Nanobody replacements at the surface of a FilR1 middle domain protein

The surface this nanobody covers is part loop and part helix. The loops present aromatic rings and a proline alongside charged side chains, while the helices add small hydroxyl groups and further charges. The target is the methanogenesis regulatory protein FilR1 middle domain-containing protein from Methanosarcinaceae.

Target sequence: MKLELLGTLFLSDKRKDLLLLLMEEPRNIDDIKNILNVTSSAIMTQIKILISQGLIIHEDDLYKLSDIGKVVVKKMRPLLNTLEVFSENMDYWENHNISAIPVHLLDRIDDLGHCEFIEPDLDRMYEIPQKIEEKLTRSAHVMEVSSYFNPAYPSTYVELIKKGADVSLIITKPVFERLKKEYSTALKEYLDRDNAKIFVCDCPIRLASSLVTDHFMALSLFYKNGIYHNHAMMSLEKTALKWGEDLFLHYMKNSKEIREIELEKT

Starting binder, a VHH of 116 residues: EVQLQASGGGLVQAGGSLRLSCAASRSIIMIAYVGWYRQAPGKQRELVASIILDGRTYYPDSVKGRFAISRDNAENTVYLQMNSLKPEDTAVYYCNTLVNTAEEFWGQGTQVTVSS

This is the structural model for those sequences.
């Protein structure tokens, strides 16, 4: 690997910002200076380096990515975004089981964009964090995958469907059997609504929960030792909402929809 | 570690009332969920009431309208008020909670016997 090009891409914030800016469209020097808020001398030094490495060209008073530059920057942007996702809270990602995320979605972890990490009040480990609950109660479309029994779910989701939200839940068979045994009244009320669906997954679900709505997505992972401490990652990015929907669809394809409870056969 | 102590059971005539208590070894703030369960001889354990920290409650149809769960933070105690008792309510009653590490903790049971 030629290390000079690697340093060119990653050792200067100004060079990174310029390459990412030019990926959008060619720009003259005044646009570059104004958008990046830099002096002529500071940015011209970086421009000269990028021209010498063959990554940008200067034509007709415009700077633009070269053909090589376009290919390189197209690969660089996802890498930089991935680094930002992890570096915002490396401690969280190091301590949680990220391999629980399906490989094809882990490969797209940069889609999460800016992540907010929500730690629970230690006195309220089984409550939905207030910030998530506030956004959830205003949502019109809700998709959740859950691998554990949460005693707040029966009342929370019955309230949501009564307000007219479309709710789809994917849960494990043990969680479903506990709901059927212990919360059958709430489960019947939920299933009686046209806007409510439950799926039981035949596959292992190795994450604690994933929630995606029309406003946000939230992801909860187990610690590497298997313990869940209700630490959630939340993102408002449109790419994160799509990522969360794709995660829900990943589990749904291996799940069976439950349309009614047959309590007579207990 | 959370320790639970269920008490208040006894013998009562049909139509009577009892109030069960579930005392926690820690502040009730640490108990986000408390469930009351019962188990009659030869039957499976069943949930009869639950309360979550924000005060929302749940009751199965078999006891709805007759049982009421409540929380007293000052006494670090969750109560089950049982009214209009029937012989079918005869069982050992247990309280449980889910805390900090997704672990369930169970109290010792208290016997409730409803005579006809």
């Amino acid at each position: 690997m030629k290390l000079e090009l690697l340093g060119t891409l990653f050792l200067s914030d100004k060079r990174k910002d310029l390459l990412l800016l030019l990926m959008e469209e060619p720009r003259n020097i005044d646009d570059i200076k104004n958008i990046l808020n830099v002096t002529s001398s500071a940015i011209m030094t970086q421009i000269k380096i990028l021209i010498s490495q063959g990554l940008i060209i200067h034509e007709d008073d415009l700077y633009k990515l070269s053909d090589i530059g376009k290919v390189v920057v197209k690969k660089m942007r996802p890498l930089l975004n991935t680094l930002e996702v992890f570096s915002e809270n490396m401690d969280y990602w190091e301590n949680h089981n990220i391999s629980a995320i399906p490989v094809h979605l882990l490969d797209r972890i940069d889609d999460l964009g800016h992540c907010e990490f929500i730690e629970p009040d230690l006195d309220r480990m089984y409550e939905i964090p207030q910030k998530i609950e506030e956004k959830l109660t205003r949502s019109a479309h809700v998709m959740e995958v859950s691998s554990y029994f949460n005693p707040a779910y029966p009342s929370t989701y019955v309230e949501l469907i009564k307000k007219g939200a479309d709710v789809s839940l994917i849960i494990t068979k043990p969680v479903f059997e506990r709901l059927k045994k212990e919360y059958s009244t709430a489960l019947k009320e939920y299933l009686d609504r046209d806007n409510a669906k439950i799926f039981v997954c035949d596959c292992p679900i190795r994450l604690a929960s994933s929630l995606v709505t029309d406003h946000f997505m939230a992801l909860s992972l187990f610690y590497k030792n298997g313990i869940y401490h209700n630490h959630a990652m939340m993102s408002l990015e449109k790419t994160a909402l799509k990522w969360g929907e794709d995660l829900f669809l990943h589990y749904m394809k291996n799940s069976k929809e439950i349309r009614e409870i047959e309590l007579e056969k207990t | 570690e959370v320790q639970l102590q269920a008490s208040g059971g006894g013998l009562v005539q049909a139509g009577g009332s009892l109030r069960l208590s579930c005392a926690a070894s820690r502040s009730i703030i640490m108990i986000a969920y408390v469930g009351w369960y019962r188990q009659a001889p030869g039957k499976q354990r069943e949930l009869v009431a639950s309360i979550i920290l924000d005060g929302r409650t749940y009751y199965p149809d078999s006891v709805k309208g007759r049982f009421a769960i409540s929380r007293d933070n000052a006494e670090n105690t969750v109560y089950l008020q049982m009214n209009s008792l029937k012989p079918e309510d005869t069982a050992v009653y247990y309280c449980n909670t889910l805390v900090n590490t997704a672990e369930e903790f169970w109290g010792q049971g208290t016997q409730v016997t409803v005579s006809s």

Every structure and outcome described here comes from a model's prediction, not from an experiment. Residues are numbered sequentially along each chain, not by an antibody scheme. Each mutant is made from, and compared with, the best design so far, called the parent.

Mutant 1. For p.Ala102Trp, the model expects binding to fall. In the parent, this CDR3 alanine only grazes target Tyr126, and the much larger tryptophan merely brushes target Gly226. Elsewhere, binder Asp54 gains a backbone hydrogen bond to target Glu127, while binder Asp61 loses a hydrogen bond to target Thr185. The indole apparently finds no pocket to repay its bulk, and the parent stays.

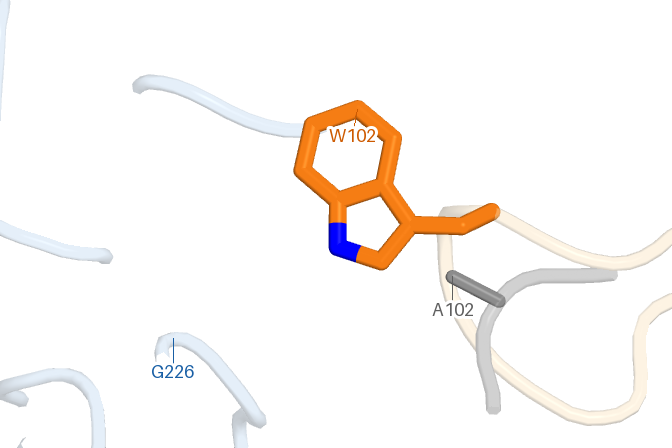
Replacement p.Ala102Trp near target Gly226, with the old binder laid onto the new pose, the old side chain in gray, the new one in orange and the target in blue. The close-ups each come from a single predicted structure, whose polar contacts are dashed; some don't hold up in repeat predictions, and the text doesn't count them.

Mutant 2. When p.Ile52Leu is modeled, the complex with the target is stabilized. Both side chains at this CDR2 position rest against target Pro151 and Ala152. Leucine branches one carbon farther from the backbone, which may fit this small nonpolar patch better. The contacts themselves do not explain the gain, since binder Ile29, Ala32 and Tyr37 lose their respective contacts with target Asp123, Tyr126 and Arg178. This mutant becomes the parent.

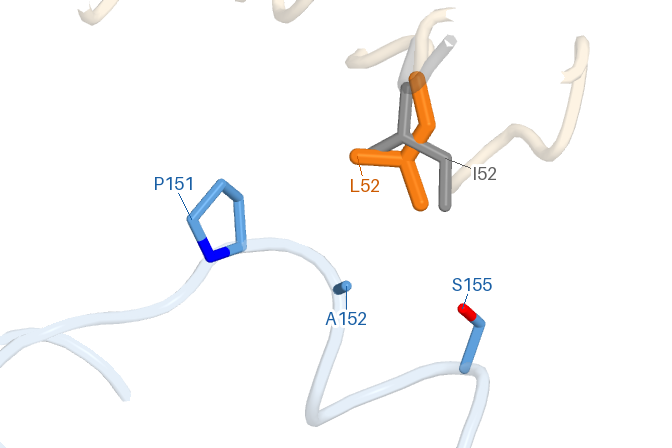
Replacement p.Ile52Leu beside target Pro151, Ala152 and Ser155.

Mutant 3. With p.Asp54Tyr/p.Tyr58Arg/p.Leu98Pro, the binder is predicted to bind far more weakly than the parent. In the parent's CDR2, Asp54 makes a backbone hydrogen bond to target Glu127, and Tyr58 lies against target Tyr183, Thr185 and Ala186. In CDR3, Leu98 covers target Tyr126, Phe149 and Pro151. The model cannot place the mutant reliably. Two packing sites may be disrupted at once, but no single replacement can be blamed, and none is kept.

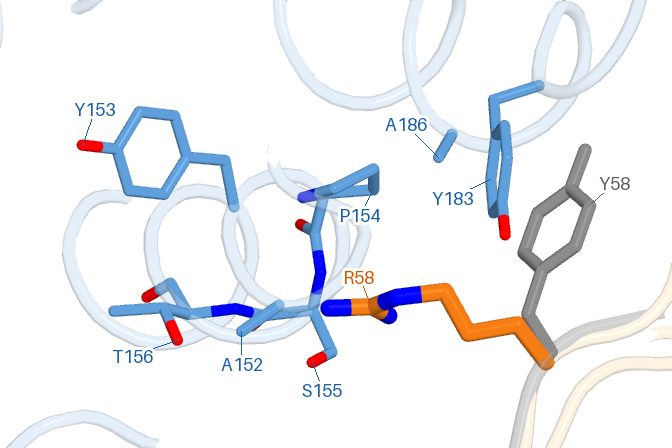
Replacement p.Tyr58Arg laid onto the parent's pose, among target residues including Ser155, Thr156, Tyr183 and Ala186.

Mutant 4. After p.Tyr58Gly, predicted binding deteriorates sharply. Besides packing against target Tyr183, Thr185 and Ala186, this CDR2 tyrosine hydrogen-bonds to the backbone of that threonine. Glycine offers neither ring nor hydroxyl, and no dependable complex emerges. The missing side chain is the likely cause, perhaps together with a more flexible backbone. The parent keeps Tyr58.

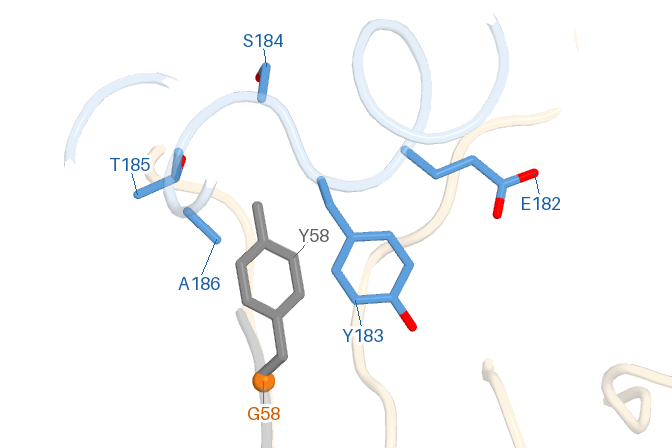
Replacement p.Tyr58Gly laid onto the parent's pose, with target Glu182 through Ala186.

Mutant 5. Adding p.Leu98Val to the binder is expected to make binding much weaker. The CDR3 leucine reaches target Tyr126, Phe149 and Pro151, whereas valine reaches only the tyrosine. Binder Asn100 also leaves target Met125, and a salt bridge gained between binder Arg56 and target Glu133 does not compensate. Hydrophobicity alone seems insufficient here, because the side chain must also span the patch. Leucine stays.

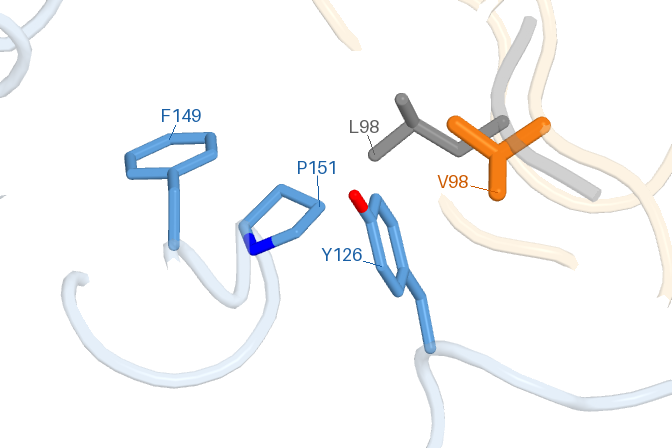
Replacement p.Leu98Val facing target Tyr126, Phe149 and Pro151.

Mutant 6. For p.Ser50Gly/p.Tyr59Leu/p.Leu98Gln, the model expects binding to fall steeply. In the parent's CDR2, Ser50 hydrogen-bonds to target Tyr183 and Tyr59 just skims target Thr185. Glycine removes the serine's hydroxyl, while glutamine brings a polar amide to the nonpolar site of binder Leu98. Either could be costly, but with three replacements and no trustworthy pose the causes cannot be separated. The parent is unchanged.

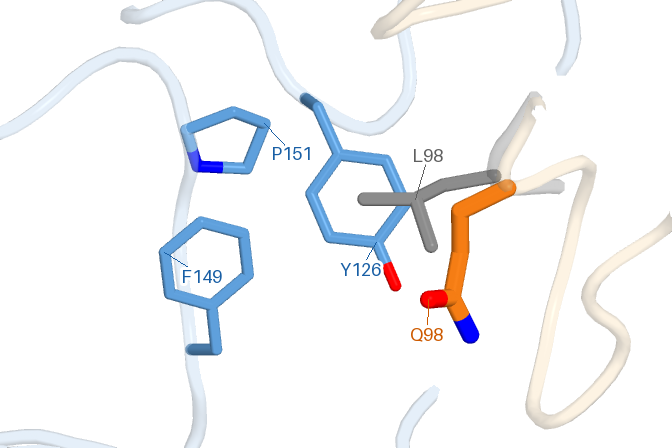
Replacement p.Leu98Gln laid onto the parent's pose, with target Tyr126, Phe149 and Pro151.

Mutant 7. When p.Arg56Val is modeled, the complex is strongly destabilized. The parent's CDR2 arginine hydrogen-bonds to Ser155 and Thr156 on a target helix. Valine's short side chain cannot make such bonds, and the binder's position becomes uncertain. This suggests that the helix calls for a long hydrogen-bond donor, and Arg56 is retained.

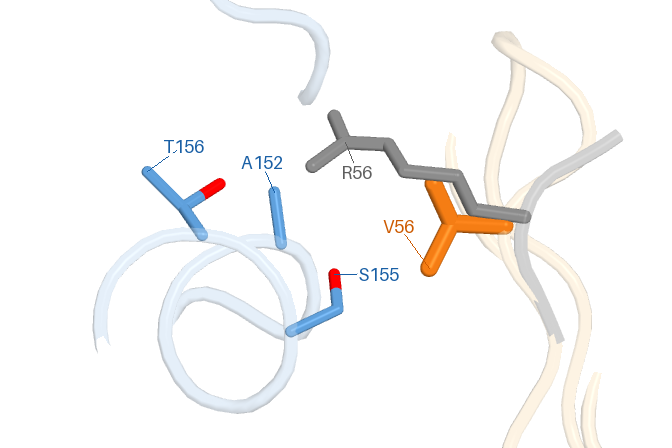
Replacement p.Arg56Val laid onto the parent's pose, with target Ala152, Ser155 and Thr156.

Mutant 8. With p.Leu53Arg, the binder is predicted to bind about as strongly as the parent. The CDR2 leucine leans on target Arg124 and Glu127. Arginine keeps the packing against target Glu127, adds a salt bridge to it and hydrogen-bonds to the backbone of target Asp123. However, it also brings positive charge close to target Arg124, and binder Asn100 loses touch with target Met125. Gains and costs plausibly cancel, and the replacement is not adopted.

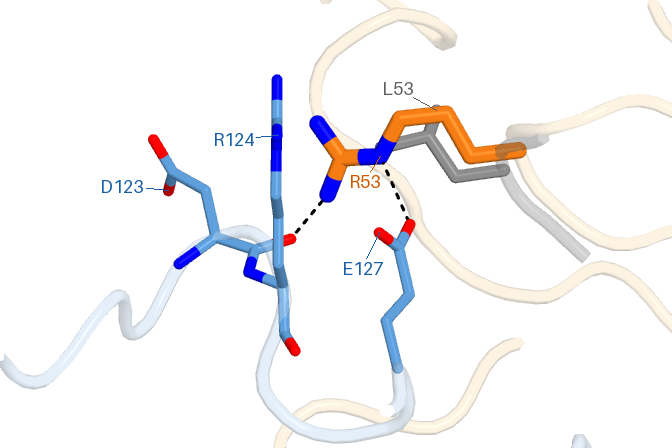
Replacement p.Leu53Arg beside target Asp123, Arg124 and Glu127.

Mutant 9. After p.Tyr33Trp/p.Arg56Lys/p.Glu104Val, computed binding deteriorates greatly. In the parent, Tyr33 of CDR1 sits on target Pro151, binder Arg56 bonds to target Ser155 and Thr156, and Glu104 of CDR3 forms a salt bridge with target Arg178. The mutant enlarges the ring, trades a guanidinium for an amine and removes the acid. It has no reliable pose, so each replacement's share is unknown. All three are discarded.

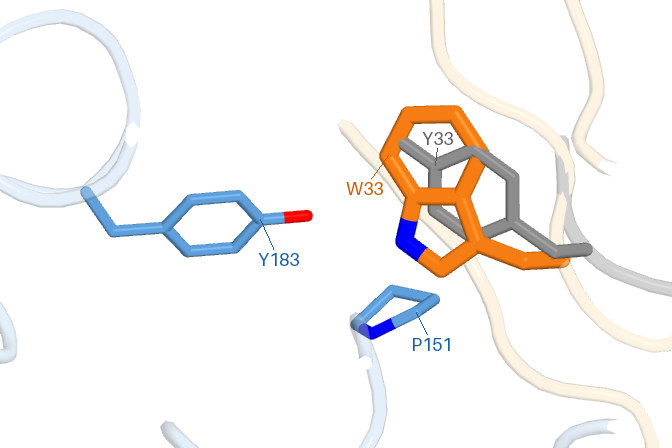
Replacement p.Tyr33Trp laid onto the parent's pose, with target Pro151 and Tyr183.

Mutant 10. Adding p.Tyr58Arg alone is expected to make binding far weaker. A flexible, charged chain replaces the CDR2 ring that lies against target Tyr183, Thr185 and Ala186, and the model finds no convincing arrangement. Length and hydrogen-bonding ability apparently cannot stand in for a flat aromatic face. This replacement could by itself account for the loss in mutant 3, though its companions there may also do harm. The parent stands.

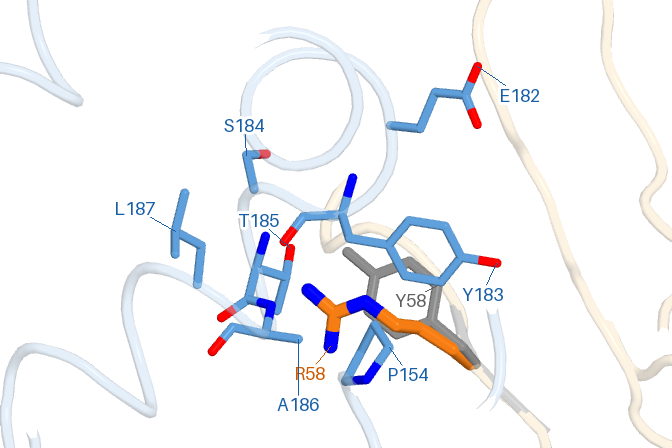
Replacement p.Tyr58Arg laid onto the parent's pose, with target Pro154 and Glu182 through Leu187.

Mutant 11. For p.Tyr33Lys, the model expects a large fall in binding. The CDR1 tyrosine rests on target Pro151, and aromatic faces generally pair well with proline rings. Lysine leaves the binding mode unresolved, probably because it removes that face and brings a charge to a nonpolar spot. Tyr33 remains.

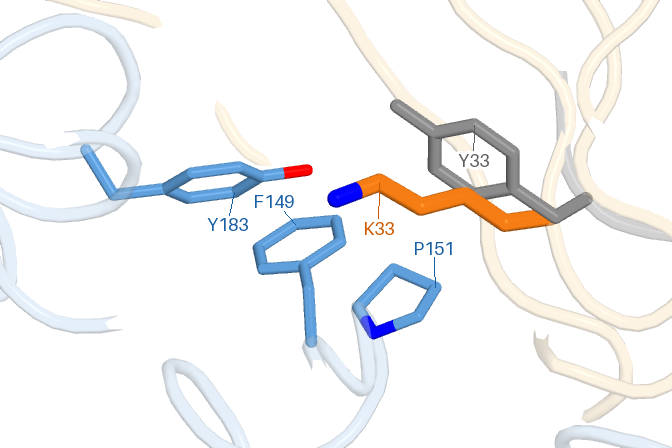
Replacement p.Tyr33Lys laid onto the parent's pose, with target Phe149, Pro151 and Tyr183.

Mutant 12. When p.Tyr58Ile is modeled, the complex is severely destabilized. Isoleucine is hydrophobic, but it lacks both the ring that meets target Tyr183 and the hydroxyl for bonding to the backbone of target Thr185. As with glycine and arginine, no credible pose results. Together, the three suggest that this CDR2 site depends on tyrosine's shape, its hydroxyl or both. The tyrosine is kept.

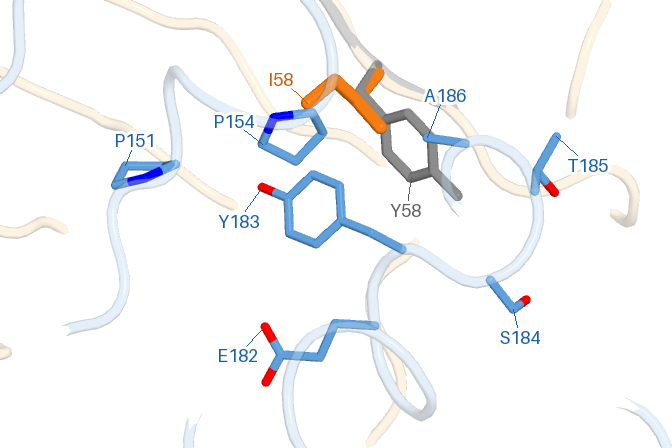
Replacement p.Tyr58Ile laid onto the parent's pose, with target Pro151, Pro154 and Glu182 through Ala186.

Mutant 13. With p.Tyr59Ser, the binder is predicted to bind about as well as the parent. This CDR2 tyrosine makes only glancing contact with target Thr185, and serine makes no lasting contact at all. Binder Tyr37 regains its hydrogen bond to target Arg178, while binder Asn100 slips off target Met125. Unlike its neighbor at 58, position 59 seems peripheral to the interface. The parent is retained.

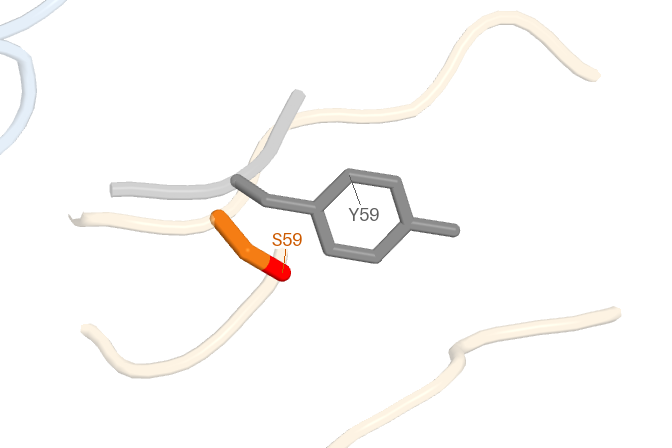
Replacement p.Tyr59Ser, with no target residue near enough to be drawn.

Mutant 14. After p.Arg56Gly/p.Asn100His/p.Ala102Gly, predicted binding becomes far poorer. In the parent, binder Arg56 bonds to target Ser155 and Thr156. In CDR3, Asn100 touches target Met125 and Ala102 makes a backbone hydrogen bond to target Tyr126. The mutant cannot be positioned with confidence. Given mutant 7, losing the arginine is a reasonable suspect, although the CDR3 replacements may contribute. None is carried forward.

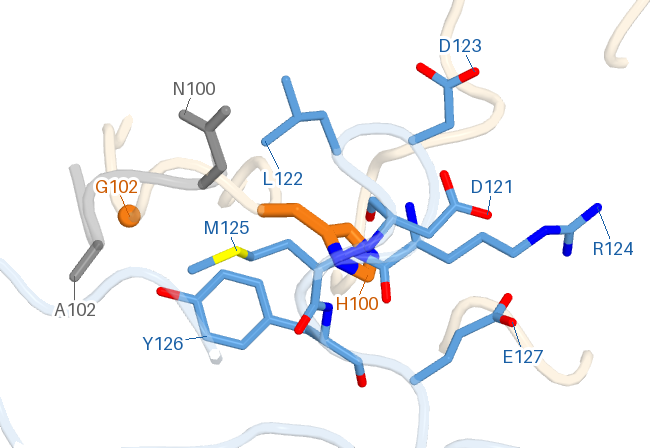
Replacements p.Asn100His/p.Ala102Gly laid onto the parent's pose, with target Asp121 through Glu127.

Mutant 15. Adding p.Glu104Gly should, by the model's prediction, make binding much weaker. Glycine removes the CDR3 carboxylate that pairs with target Arg178, and no well-defined complex remains. The salt bridge appears important, though glycine may also loosen the loop. The parent keeps its acid.

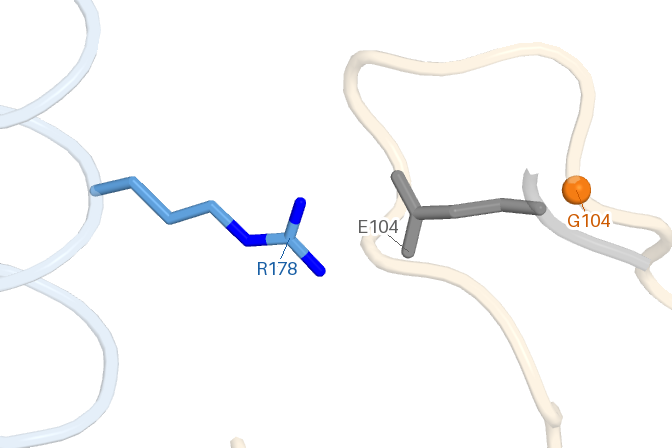
Replacement p.Glu104Gly laid onto the parent's pose, with target Arg178.

Mutant 16. For p.Leu53Phe/p.Asn100Gly/p.Glu104Asp, the model expects binding to rise. In CDR2, where leucine meets target Arg124 and Glu127, phenylalanine lies against target Asp123 and Arg124 and makes a backbone hydrogen bond to target Glu127. In CDR3, Gly100 exchanges asparagine's contact with target Met125 for a backbone hydrogen bond to target Tyr126, and Asp104 preserves the salt bridge with target Arg178. Binder Ala32, Tyr37 and Leu52 gain contacts with target Asp123, Arg178 and Glu127, respectively. Meanwhile, binder Tyr58 stops packing against target Thr185 and Ala186, and binder Asp61 loses its backbone hydrogen bond to that threonine. A closer fit to the target loop around Tyr126 may explain the gain, but no one replacement can take the credit. All three are kept.

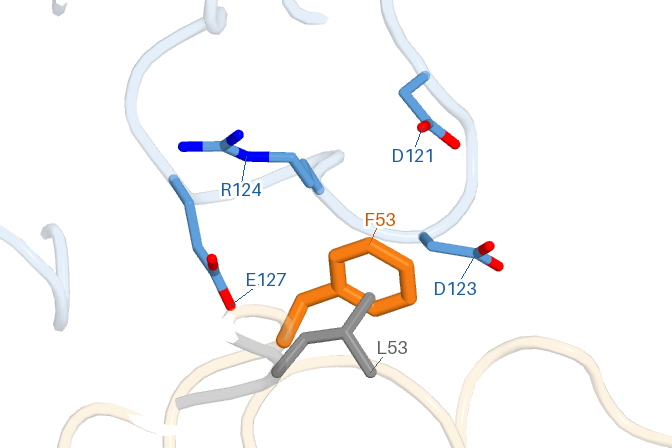
Replacement p.Leu53Phe beside target Asp121, Asp123, Arg124 and Glu127.

The best design overall is mutant 16, which carries p.Ile52Leu/p.Leu53Phe/p.Asn100Gly/p.Glu104Asp. It is predicted to bind far better than the starting design, and its interface is modeled with confidence.

Final sequence: EVQLQASGGGLVQAGGSLRLSCAASRSIIMIAYVGWYRQAPGKQRELVASILFDGRTYYPDSVKGRFAISRDNAENTVYLQMNSLKPEDTAVYYCNTLVGTAEDFWGQGTQVTVSS

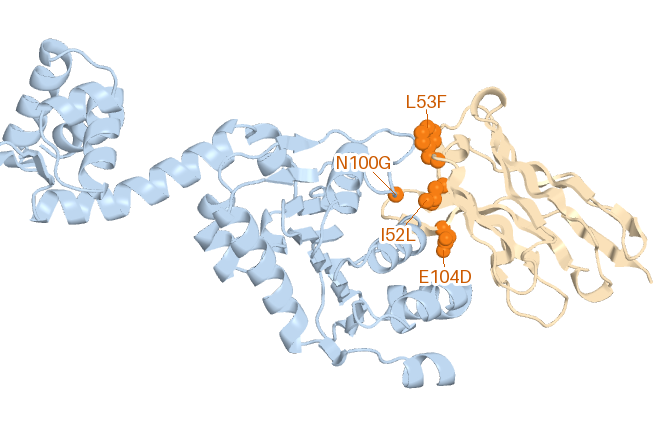
The whole final complex, with the target in pale blue, the binder in pale orange and the side chains that differ from the start as orange spheres.

Against this target, the predictions favor a binder that surrounds target Pro151 with well-fitted nonpolar surface: a tyrosine ring at binder position 33, leucine over isoleucine at 52, and leucine over the shorter valine at 98. Around that center they favor tyrosine at 58 against target Tyr183, arginine at 56 for target Ser155 and Thr156, and an acid at 104, either glutamate or aspartate, for target Arg178. Binder Tyr37, Leu47 and Ser50 also engage the target at Glu182 and Tyr183, though none is tested alone. Phenylalanine at 53 and glycine at 100 are favored as a set with aspartate at 104.

The predictions tolerate arginine at binder position 53 and serine at 59 without rewarding either. They disfavor tryptophan at 102, and they weigh most heavily against removing the rings at 33 and 58, shortening the leucine at 98, or stripping the charged side chains from 56 and 104.